# Antibody Fv variants against a glutaredoxin-like protein

Target, a glutaredoxin-like protein from Agaricomycetes: MGLTLVMAARIPRIPRFTLFSGPNCSLCDIAKGELAKVRKTRSFQLDTINIQDKGQEQWKKKYVYWIPALHLEGKEIAKGRWDAQTVMTALAEWDKKNEQPPAPGTPPTTPQA

Starting Fv, numbered sequentially along each chain: VH: EVQLQQSGAELVKPGASVKLSCTASGFSVKSHIIHWVKQRPEQGLEWIGRIYHALGATKYDPKFQGKATITADTSSNTAYLQLSSLTSEDTAVYYCARGTQIDYWGQGTTLTVSS VL: DIVLTQSQKFMSTSVGDRVSVTCKASQNVDNNLAWYQQKPGQSPKALIYSASKRESGVPDRFTGSGSGTDFTLTISNVQSEDLAEYFCQQENDDGATFGGGTKLEIK

Predicted complex (target, then binder):
């Protein structure tokens, strides 16, 4: 039974991205393609917010000139022009922080206004 | 190929208004940010404002509020800069430019305001 | 307003040299800094975006570096066609500002 079996049973935490997007956005289409490149080598969850949607006015105010914008676990890591390397760098930094487990009861992060 | 073609040089009198144009090829003006920038030899480059037409958003430097009006027409794929109440301080080369972190510049339009 | 200072207005160099153009921001701009080249009689041309990313078609001898407040455009193996004025630019929610420019002369 050893230590190896216990470690193998641990489920790694899946990172969650939020993509802030909008209609008629050529850079947003490019960014979706870059995220698809990252997904070939790394699993993640992806939520997309259309900043033009009802209820998203705070994000439109923040990002109207910056879409596509990308959050990793509620923290902005990129806006405007970015690529797969930008995303991979942010994931490497997030992986280093998550070598230590989060404190008990820490809620999932959501994008901040 | 991405291009921004600007209208020709203008010679205008003080107090008049002028409307400069910037026609896009290879992309739609409605789906990119278009900036306008003023250049004078002693003052360098000054940002006037930007428009993101598809999102109905326009932003101006406070220095140009009331002086400049930025619009776009999707049917002609053209952005415009209107300057009002012209003075000699408005004599400059005006550029349109595309993008968040600008990647293309137009060729510039020389405006001369002279009595 | 964020002020961008290019402390050297003029620089002189020779073909084959390495030159560095600096740009200092009055407050943190993260990596939201771009570099433009303007040759005599021409419009600006984009070189670098996001502090260090080269625009398509820009030769490898142009390198951007820095973050926060201190930024550098380095031109290695300077060529005669690099005779130009170089501008930094930042963009934020309030708009954009430009550095005063650095004119590079080639002996």
């Amino acid at each position: 039974m050893g230590l190896t079996l216990v470690m193998a049973a641990r489920i790694p935490r899946i990172p969650r991205f939020t993509l802030f997007s909008g209609p008629n956005c050529s850079l947003c289409d490019i960014a979706k393609g870059e995220l698809a490149k990252v997904r070939k080598t790394r699993s993640f969850q992806l939520d997309t917010i259309n900043i033009q949607d009802k209820g998203q006015e705070q994000w439109k105010k923040k990002y109207v000139y910056w879409i596509p914008a990308l959050h990793l676990e509620g923290k902005e890591i990129a806006k405007g022009r970015w690529d797969a390397q930008t995303v991979m760098t942010a994931l490497a930094e997030w992986d280093k922080k998550n070598e230590q487990p989060p404190a008990p009861g820490t809620p999932p992060t959501t994008p901040q206004a | 190929e991405v291009q921004l073609q600007q209208s020709g040089a203008e010679l205008v009198k003080p107090g008049a208004s002028v409307k400069l144009s910037c026609t896009a090829s290879g992309f739609s003006v409605k789906s990119h940010i278009i900036h306008w920038v003023k250049q004078r030899p002693e003052q360098g480059l000054e940002w006037i404002g930007r428009i993101y037409h598809a999102l109905g958003a326009t932003k101006y430097d406070p220095k140009f509020q009331g002086k400049a009006t930025i619009t776009a027409d999707t049917s002609s794929n053209t952005a415009y800069l209107q300057l009002s109440s012209l003075t000699s301080e408005d004599t400059a080369v005006y550029y349109c430019a595309r993008g968040t972190q600008i990647d293309y510049w137009g060729q510039g339009t020389t405006l001369t305001v002279s009595s | 307003d964020i002020v961008l200072t290019q402390s050297q207005k003029f620089m002189s160099t020779s073909v084959g040299d390495r030159v560095s153009v600096t740009c200092k921001a009055s407050q943190n701009v993260d990596n939201n800094l771009a570099w433009y080249q303007q040759k005599p009689g021409q419009s600006p041309k984009a070189l670098i975006y996001s502090a260090s990313k080269r625009e398509s078609g820009v030769p490898d001898r142009f390198t951007g570096s820095g973050s926060g407040t201190d930024f550098t455009l380095t031109i290695s193996n300077v060529q005669s066609e690099d005779l130009a004025e170089y501008f930094c630019q930042q963009e934020n929610d309030d708009g954009a500002t430009f550095g005063g420019g650095t004119k590079l002369e080639i002996k």

All structures and binding outcomes here were computed, not measured.

## Contacts around target Tyr65 and Trp66

The first variant combined VH Y52I/L55Q with VL E91D. VH Tyr52 had contacted target Asn24, Tyr65 and Ile67, VH Leu55 target Pro23, Gln52, Lys60 and Val64, and VL Glu91 target Trp66. Predictions suggested far poorer binding than the start. No reliable pose emerged, possibly because nonpolar packing was lost, although no substitution could be blamed individually.

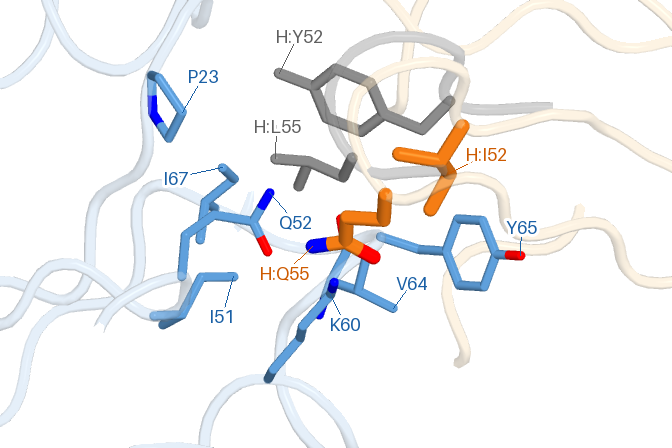
VH L55Q/Y52I overlaid on the earlier pose near target Pro23, Val64 and Ile67, with old side chains gray, new ones orange and target residues blue. Only one of the repeated predictions is pictured each time, with dashes for its possible hydrogen bonds; only those that persist from model to model count as bonds in the text.

VH I33L replaced an isoleucine lying against target Tyr65. This made little difference to predicted binding, and Ile33 stayed. Leucine kept the contact, suggesting that either aliphatic shape suited the ring.

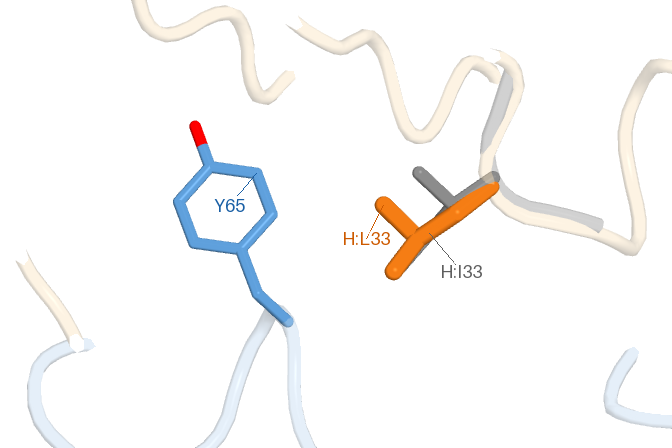
VH I33L beside target Tyr65.

VL D93N replaced an aspartate hydrogen-bonded to target Trp66. The model indicated a stronger interface, making this the best design so far. Asn93 bonded instead to the target Lys62 backbone, plausibly because an amide, unlike a carboxylate, can donate a hydrogen bond. Elsewhere, VH Ser31 gained a bond to target Ser26 and VH Gln101 packed against target Trp66, while VL Lys53 lost its salt bridge to target Asp83.

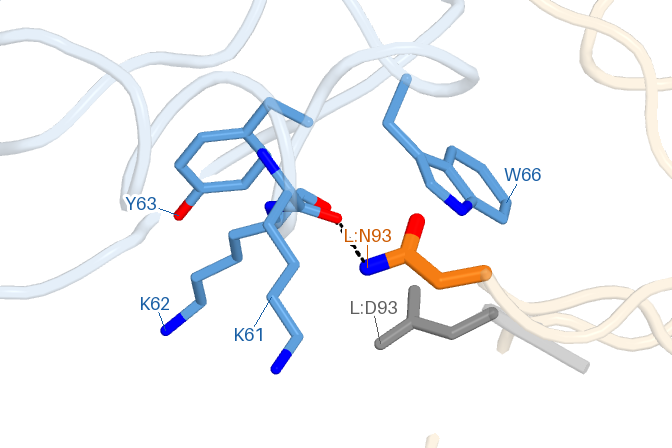
VL D93N with target Lys61, Lys62, Tyr63 and Trp66.

VH S31N/Y52I with VL N93G altered residues touching target Asn24 and Ser26, Ile67, and Lys62, respectively. This variant was modelled as a far weaker binder than the best design so far and was discarded. VH Asn31 preserved its contacts, but VH Ile52 met target Tyr65 instead of Ile67, and glycine gave up the Lys62 bond. Either of those changes could have contributed.

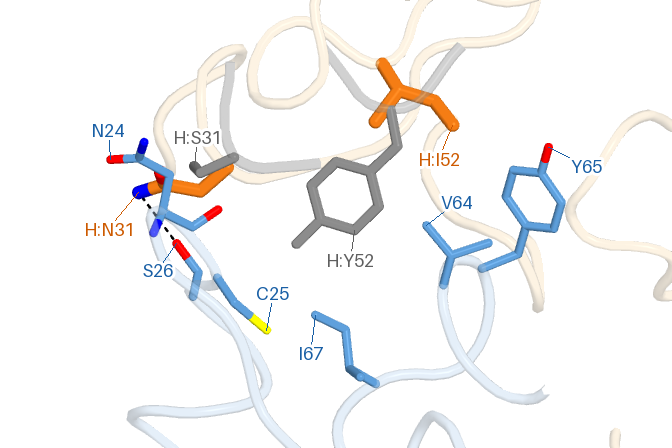
VH S31N/Y52I near target Asn24, Ser26, Tyr65 and Ile67.

## The CDR-L1 edge

VL D30E lengthened an acidic residue with no consistent target contact. Calculations suggested essentially unchanged binding, and it was not retained. Glutamate formed a salt bridge with target Lys79 but also approached target Glu76, so attraction and repulsion may have cancelled.

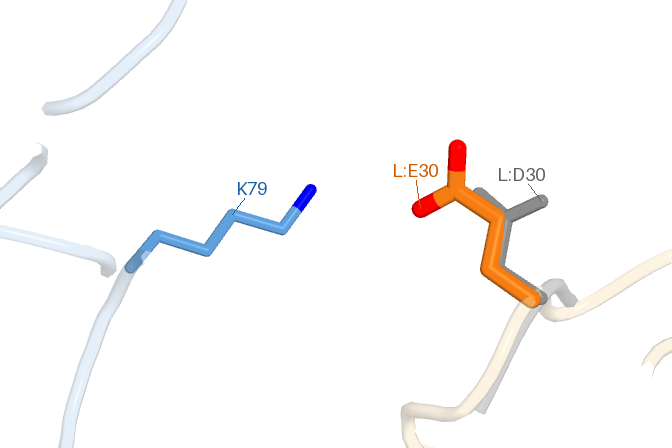
VL D30E beside target Lys79.

## CDR-H2 and CDR-L3 along target Tyr65

VH R50L removed the charge from a residue resting on target Tyr65. Predicted binding hardly moved, and Arg50 stayed. Leucine also packed against the ring, implying that this contact relied on hydrocarbon surface more than on charge.

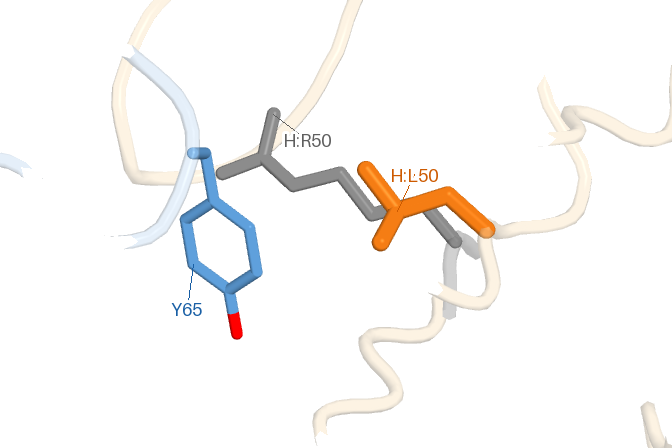
VH R50L beside target Tyr65.

VH A57Y with VL N92L/N93T changed an alanine against target Tyr65, an asparagine grazing target Trp66 and the asparagine bonded to target Lys62. The model indicated a much weaker interface, and the variant was dropped. VH Tyr57 reached target Lys60, Val64 and Tyr65, but VL Thr93 lacked the backbone bond, and VH Ala54 and Leu55 lost target Asn24 and Pro23, respectively. The added ring may have displaced CDR-H2.

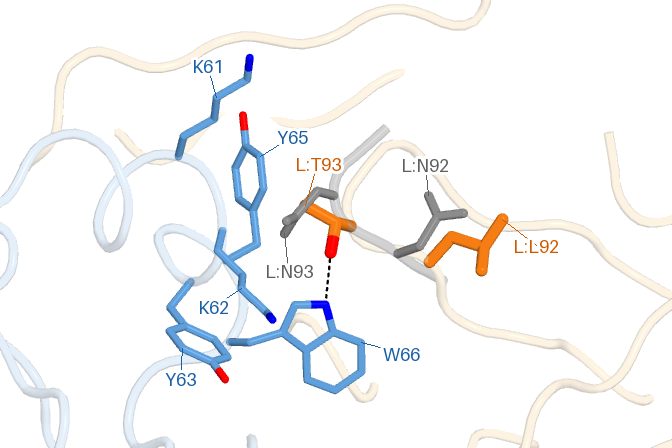
VL N93T/N92L near target Lys62, Tyr65 and Trp66.

VH R50K/K59R exchanged basic residues that both lay against target Tyr65. The modelled variant seemed no different as a binder and was not adopted. Both replacements kept the contact, probably because lysine and arginine offer similar aliphatic stems.

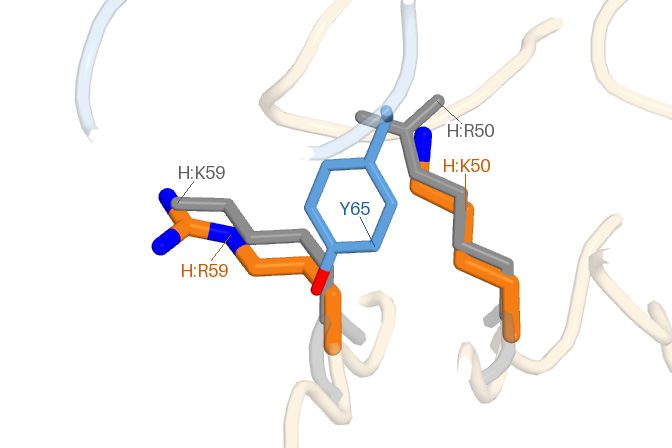
VH K59R/R50K beside target Tyr65.

## The patch around target Val64 and Ile67

In VH A54V/L55V/T100F, Ala54 had touched target Asn24, Leu55 target Pro23, Gln52, Val64 and Ile67, and Thr100 target Trp66. Predictions suggested poorer binding, and none was kept. VH Val55 retained only target Val64, apparently being too short to span the patch. VH Phe100 added packing on target Tyr65, but VH Thr58 and Lys59 lost their contacts with that residue.

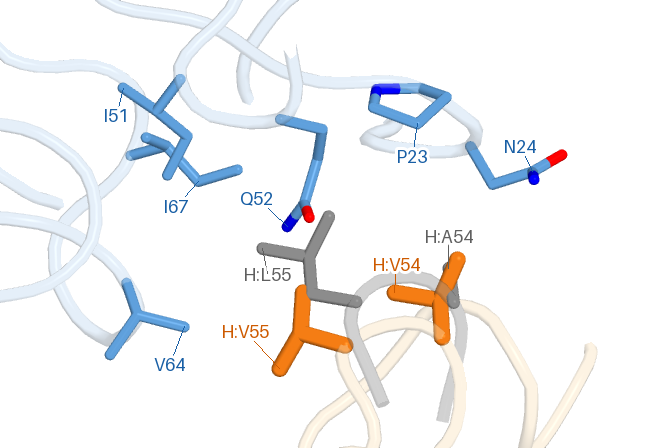
VH L55V/A54V near target Pro23, Asn24, Val64 and Ile67.

VH L55I with VL N93Q modified the same leucine and the asparagine bonded to target Lys62. The pair hurt predicted binding and was set aside. Isoleucine lost target Pro23 and Ile67, while glutamine touched Lys62 without the hydrogen bond. Branching at the β-carbon and an overlong amide were both plausible causes.

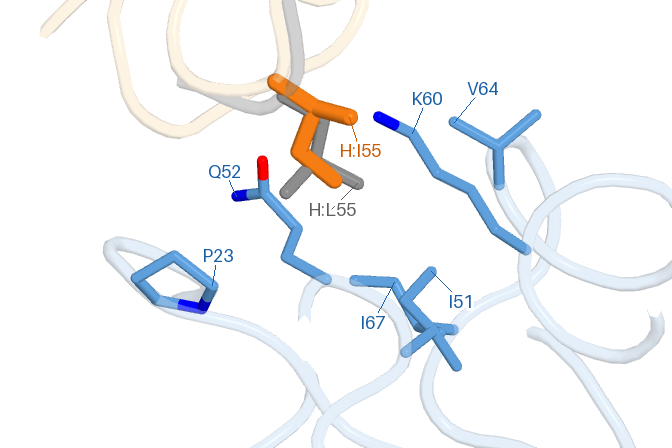
VH L55I near target Pro23, Gln52, Val64 and Ile67.

VH V29I/H32Y/L55F changed that leucine again, along with Val29, which had no stable target contact, and His32, which brushed target Ser26. The model indicated a stronger interface, and this became the best design so far. VH Phe55 covered target Gly22, Cys25, Ile51, Gln52, Val64 and Ile67, and its backbone bonded to target Lys60. VH Tyr32 packed against target Ser26 and Leu27, while VH Ile29 remained out of contact. Both rings probably buried more nonpolar surface, although their contributions were not separated.

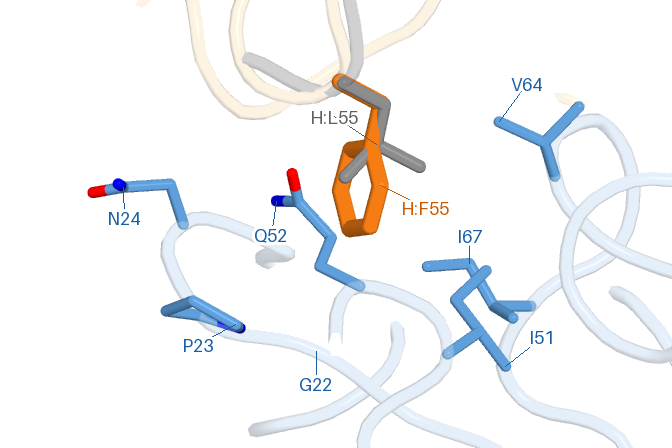
VH L55F among target Gly22, Ile51, Gln52, Val64 and Ile67.

## Backbone contacts of the VH loops

In VH S31A/A57F/K59G, Ser31 had bonded to the backbones of target Asn24 and Ser26, Ala57 had touched target Val64 and Tyr65, and Lys59 had rested on target Tyr65. This variant was modelled as a weaker binder and was not pursued. Alanine kept only the Ser26 bond, and glycine left little contact with Tyr65. VH Phe57 reached target Lys60, while VH Phe55 lost its bond there and its contact with target Gly22, again hinting at crowding by a ring at 57.

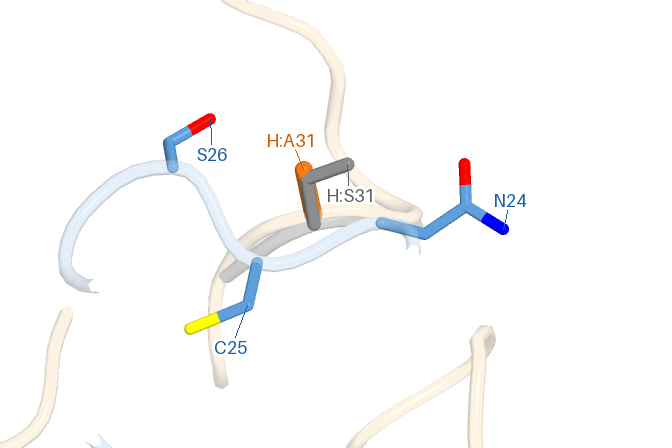
VH S31A with target Asn24, Cys25 and Ser26.

VH A54S/Q101G altered an alanine contacting target Asn24 and Gln52 and a glutamine that packed on target Trp66 and hydrogen-bonded to target Arg81. Calculations suggested better binding, so this became the best design so far. Serine kept the alanine's contacts, and glycine kept only the main-chain bond to Arg81. New hydrogen bonds joined VH Tyr52 to the target Asn24 backbone and VL Asn93 to target Trp66. The loops may have settled more favorably, but the contacts did not show which substitution mattered.

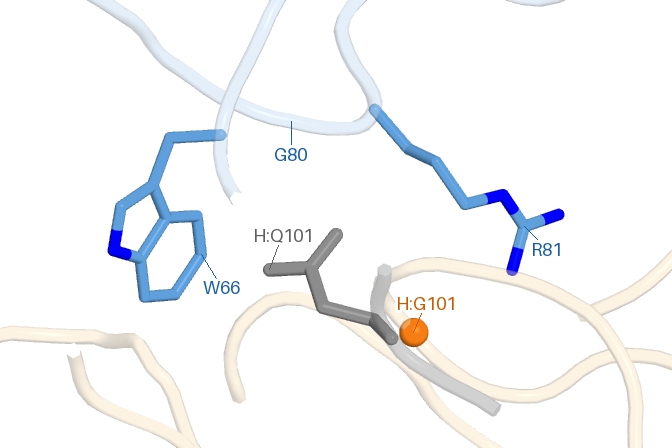
VH Q101G with target Trp66, Gly80 and Arg81.

In VH S28K/T58I/D103Y, Ser28 had made no lasting target contact, Thr58 had bonded through its backbone to target Tyr65, and Asp103 had skimmed target Arg81. The combination reduced predicted binding and was dropped. Contacts at these positions were unchanged, but VH Lys30, Ser31 and Tyr52 lost interactions with target Asn24, although VH Ser54 gained one. The effect was therefore probably indirect.

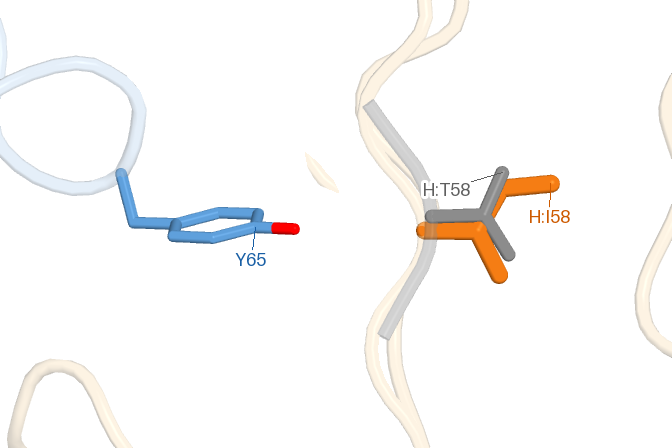
VH T58I beside target Tyr65.

## The VL periphery

VL D30E/N92S/A96S changed Asp30 and Ala96, neither in regular contact with the target, and Asn92, which grazed target Trp66. The model left the interface about as strong as before, and the variant was not adopted. VL Glu30 again paired with target Lys79 near target Glu76, while the serines added no contacts, consistent with a tolerant edge.

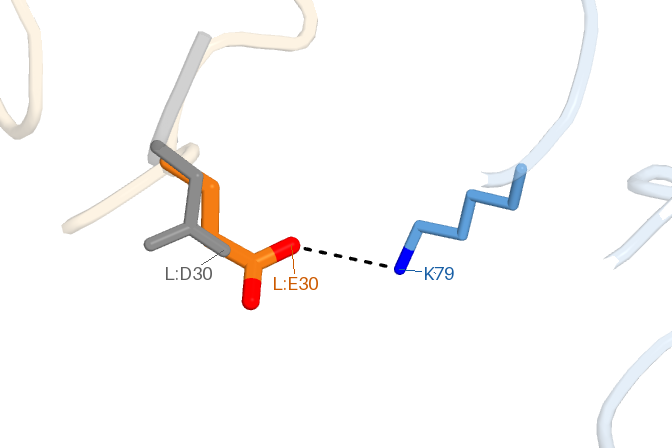
VL D30E near target Lys79.

## The resulting complex

The best design overall carried VH V29I/H32Y/A54S/L55F/Q101G and VL D93N. It was predicted to bind far better than the start, with a confidently modelled interface.

Final sequence: VH: EVQLQQSGAELVKPGASVKLSCTASGFSIKSYIIHWVKQRPEQGLEWIGRIYHSFGATKYDPKFQGKATITADTSSNTAYLQLSSLTSEDTAVYYCARGTGIDYWGQGTTLTVSS VL: DIVLTQSQKFMSTSVGDRVSVTCKASQNVDNNLAWYQQKPGQSPKALIYSASKRESGVPDRFTGSGSGTDFTLTISNVQSEDLAEYFCQQENNDGATFGGGTKLEIK

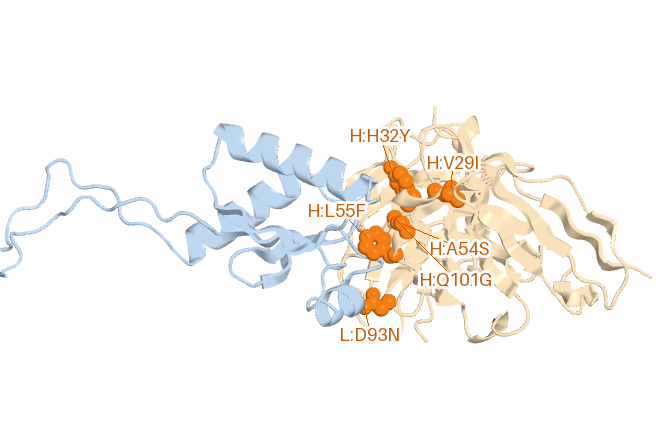
The final complex, with the target pale blue, the binder pale orange and side chains that differ from the start as orange spheres.

## What the target wants from a binder

The predictions favored aromatic residues at VH 55, over target Ile51, Val64 and Ile67, and at VH 32, against target Ser26 and Leu27, although these were introduced together. They also favored keeping VH Tyr52, which linked target Asn24 and Ile67. The clearest isolated preference was asparagine over aspartate at VL 93, beside the target Lys62 backbone and Trp66.

Target Tyr65 accepted several side chains with aliphatic surface at VH 33, 50 and 59, while VH Thr100 and VL Glu91 packed against target Trp66. Small residues suited VH 54 and 101 as a pair. VL Glu55 and Lys53 complemented target Arg81 and Asp83, but were never varied.

The predictions disfavored variants with isoleucine at VH 52, glutamine or β-branched residues at VH 55, rings at VH 57, or glycine, threonine or glutamine at VL 93. These are best avoided, although each was tested only alongside other substitutions.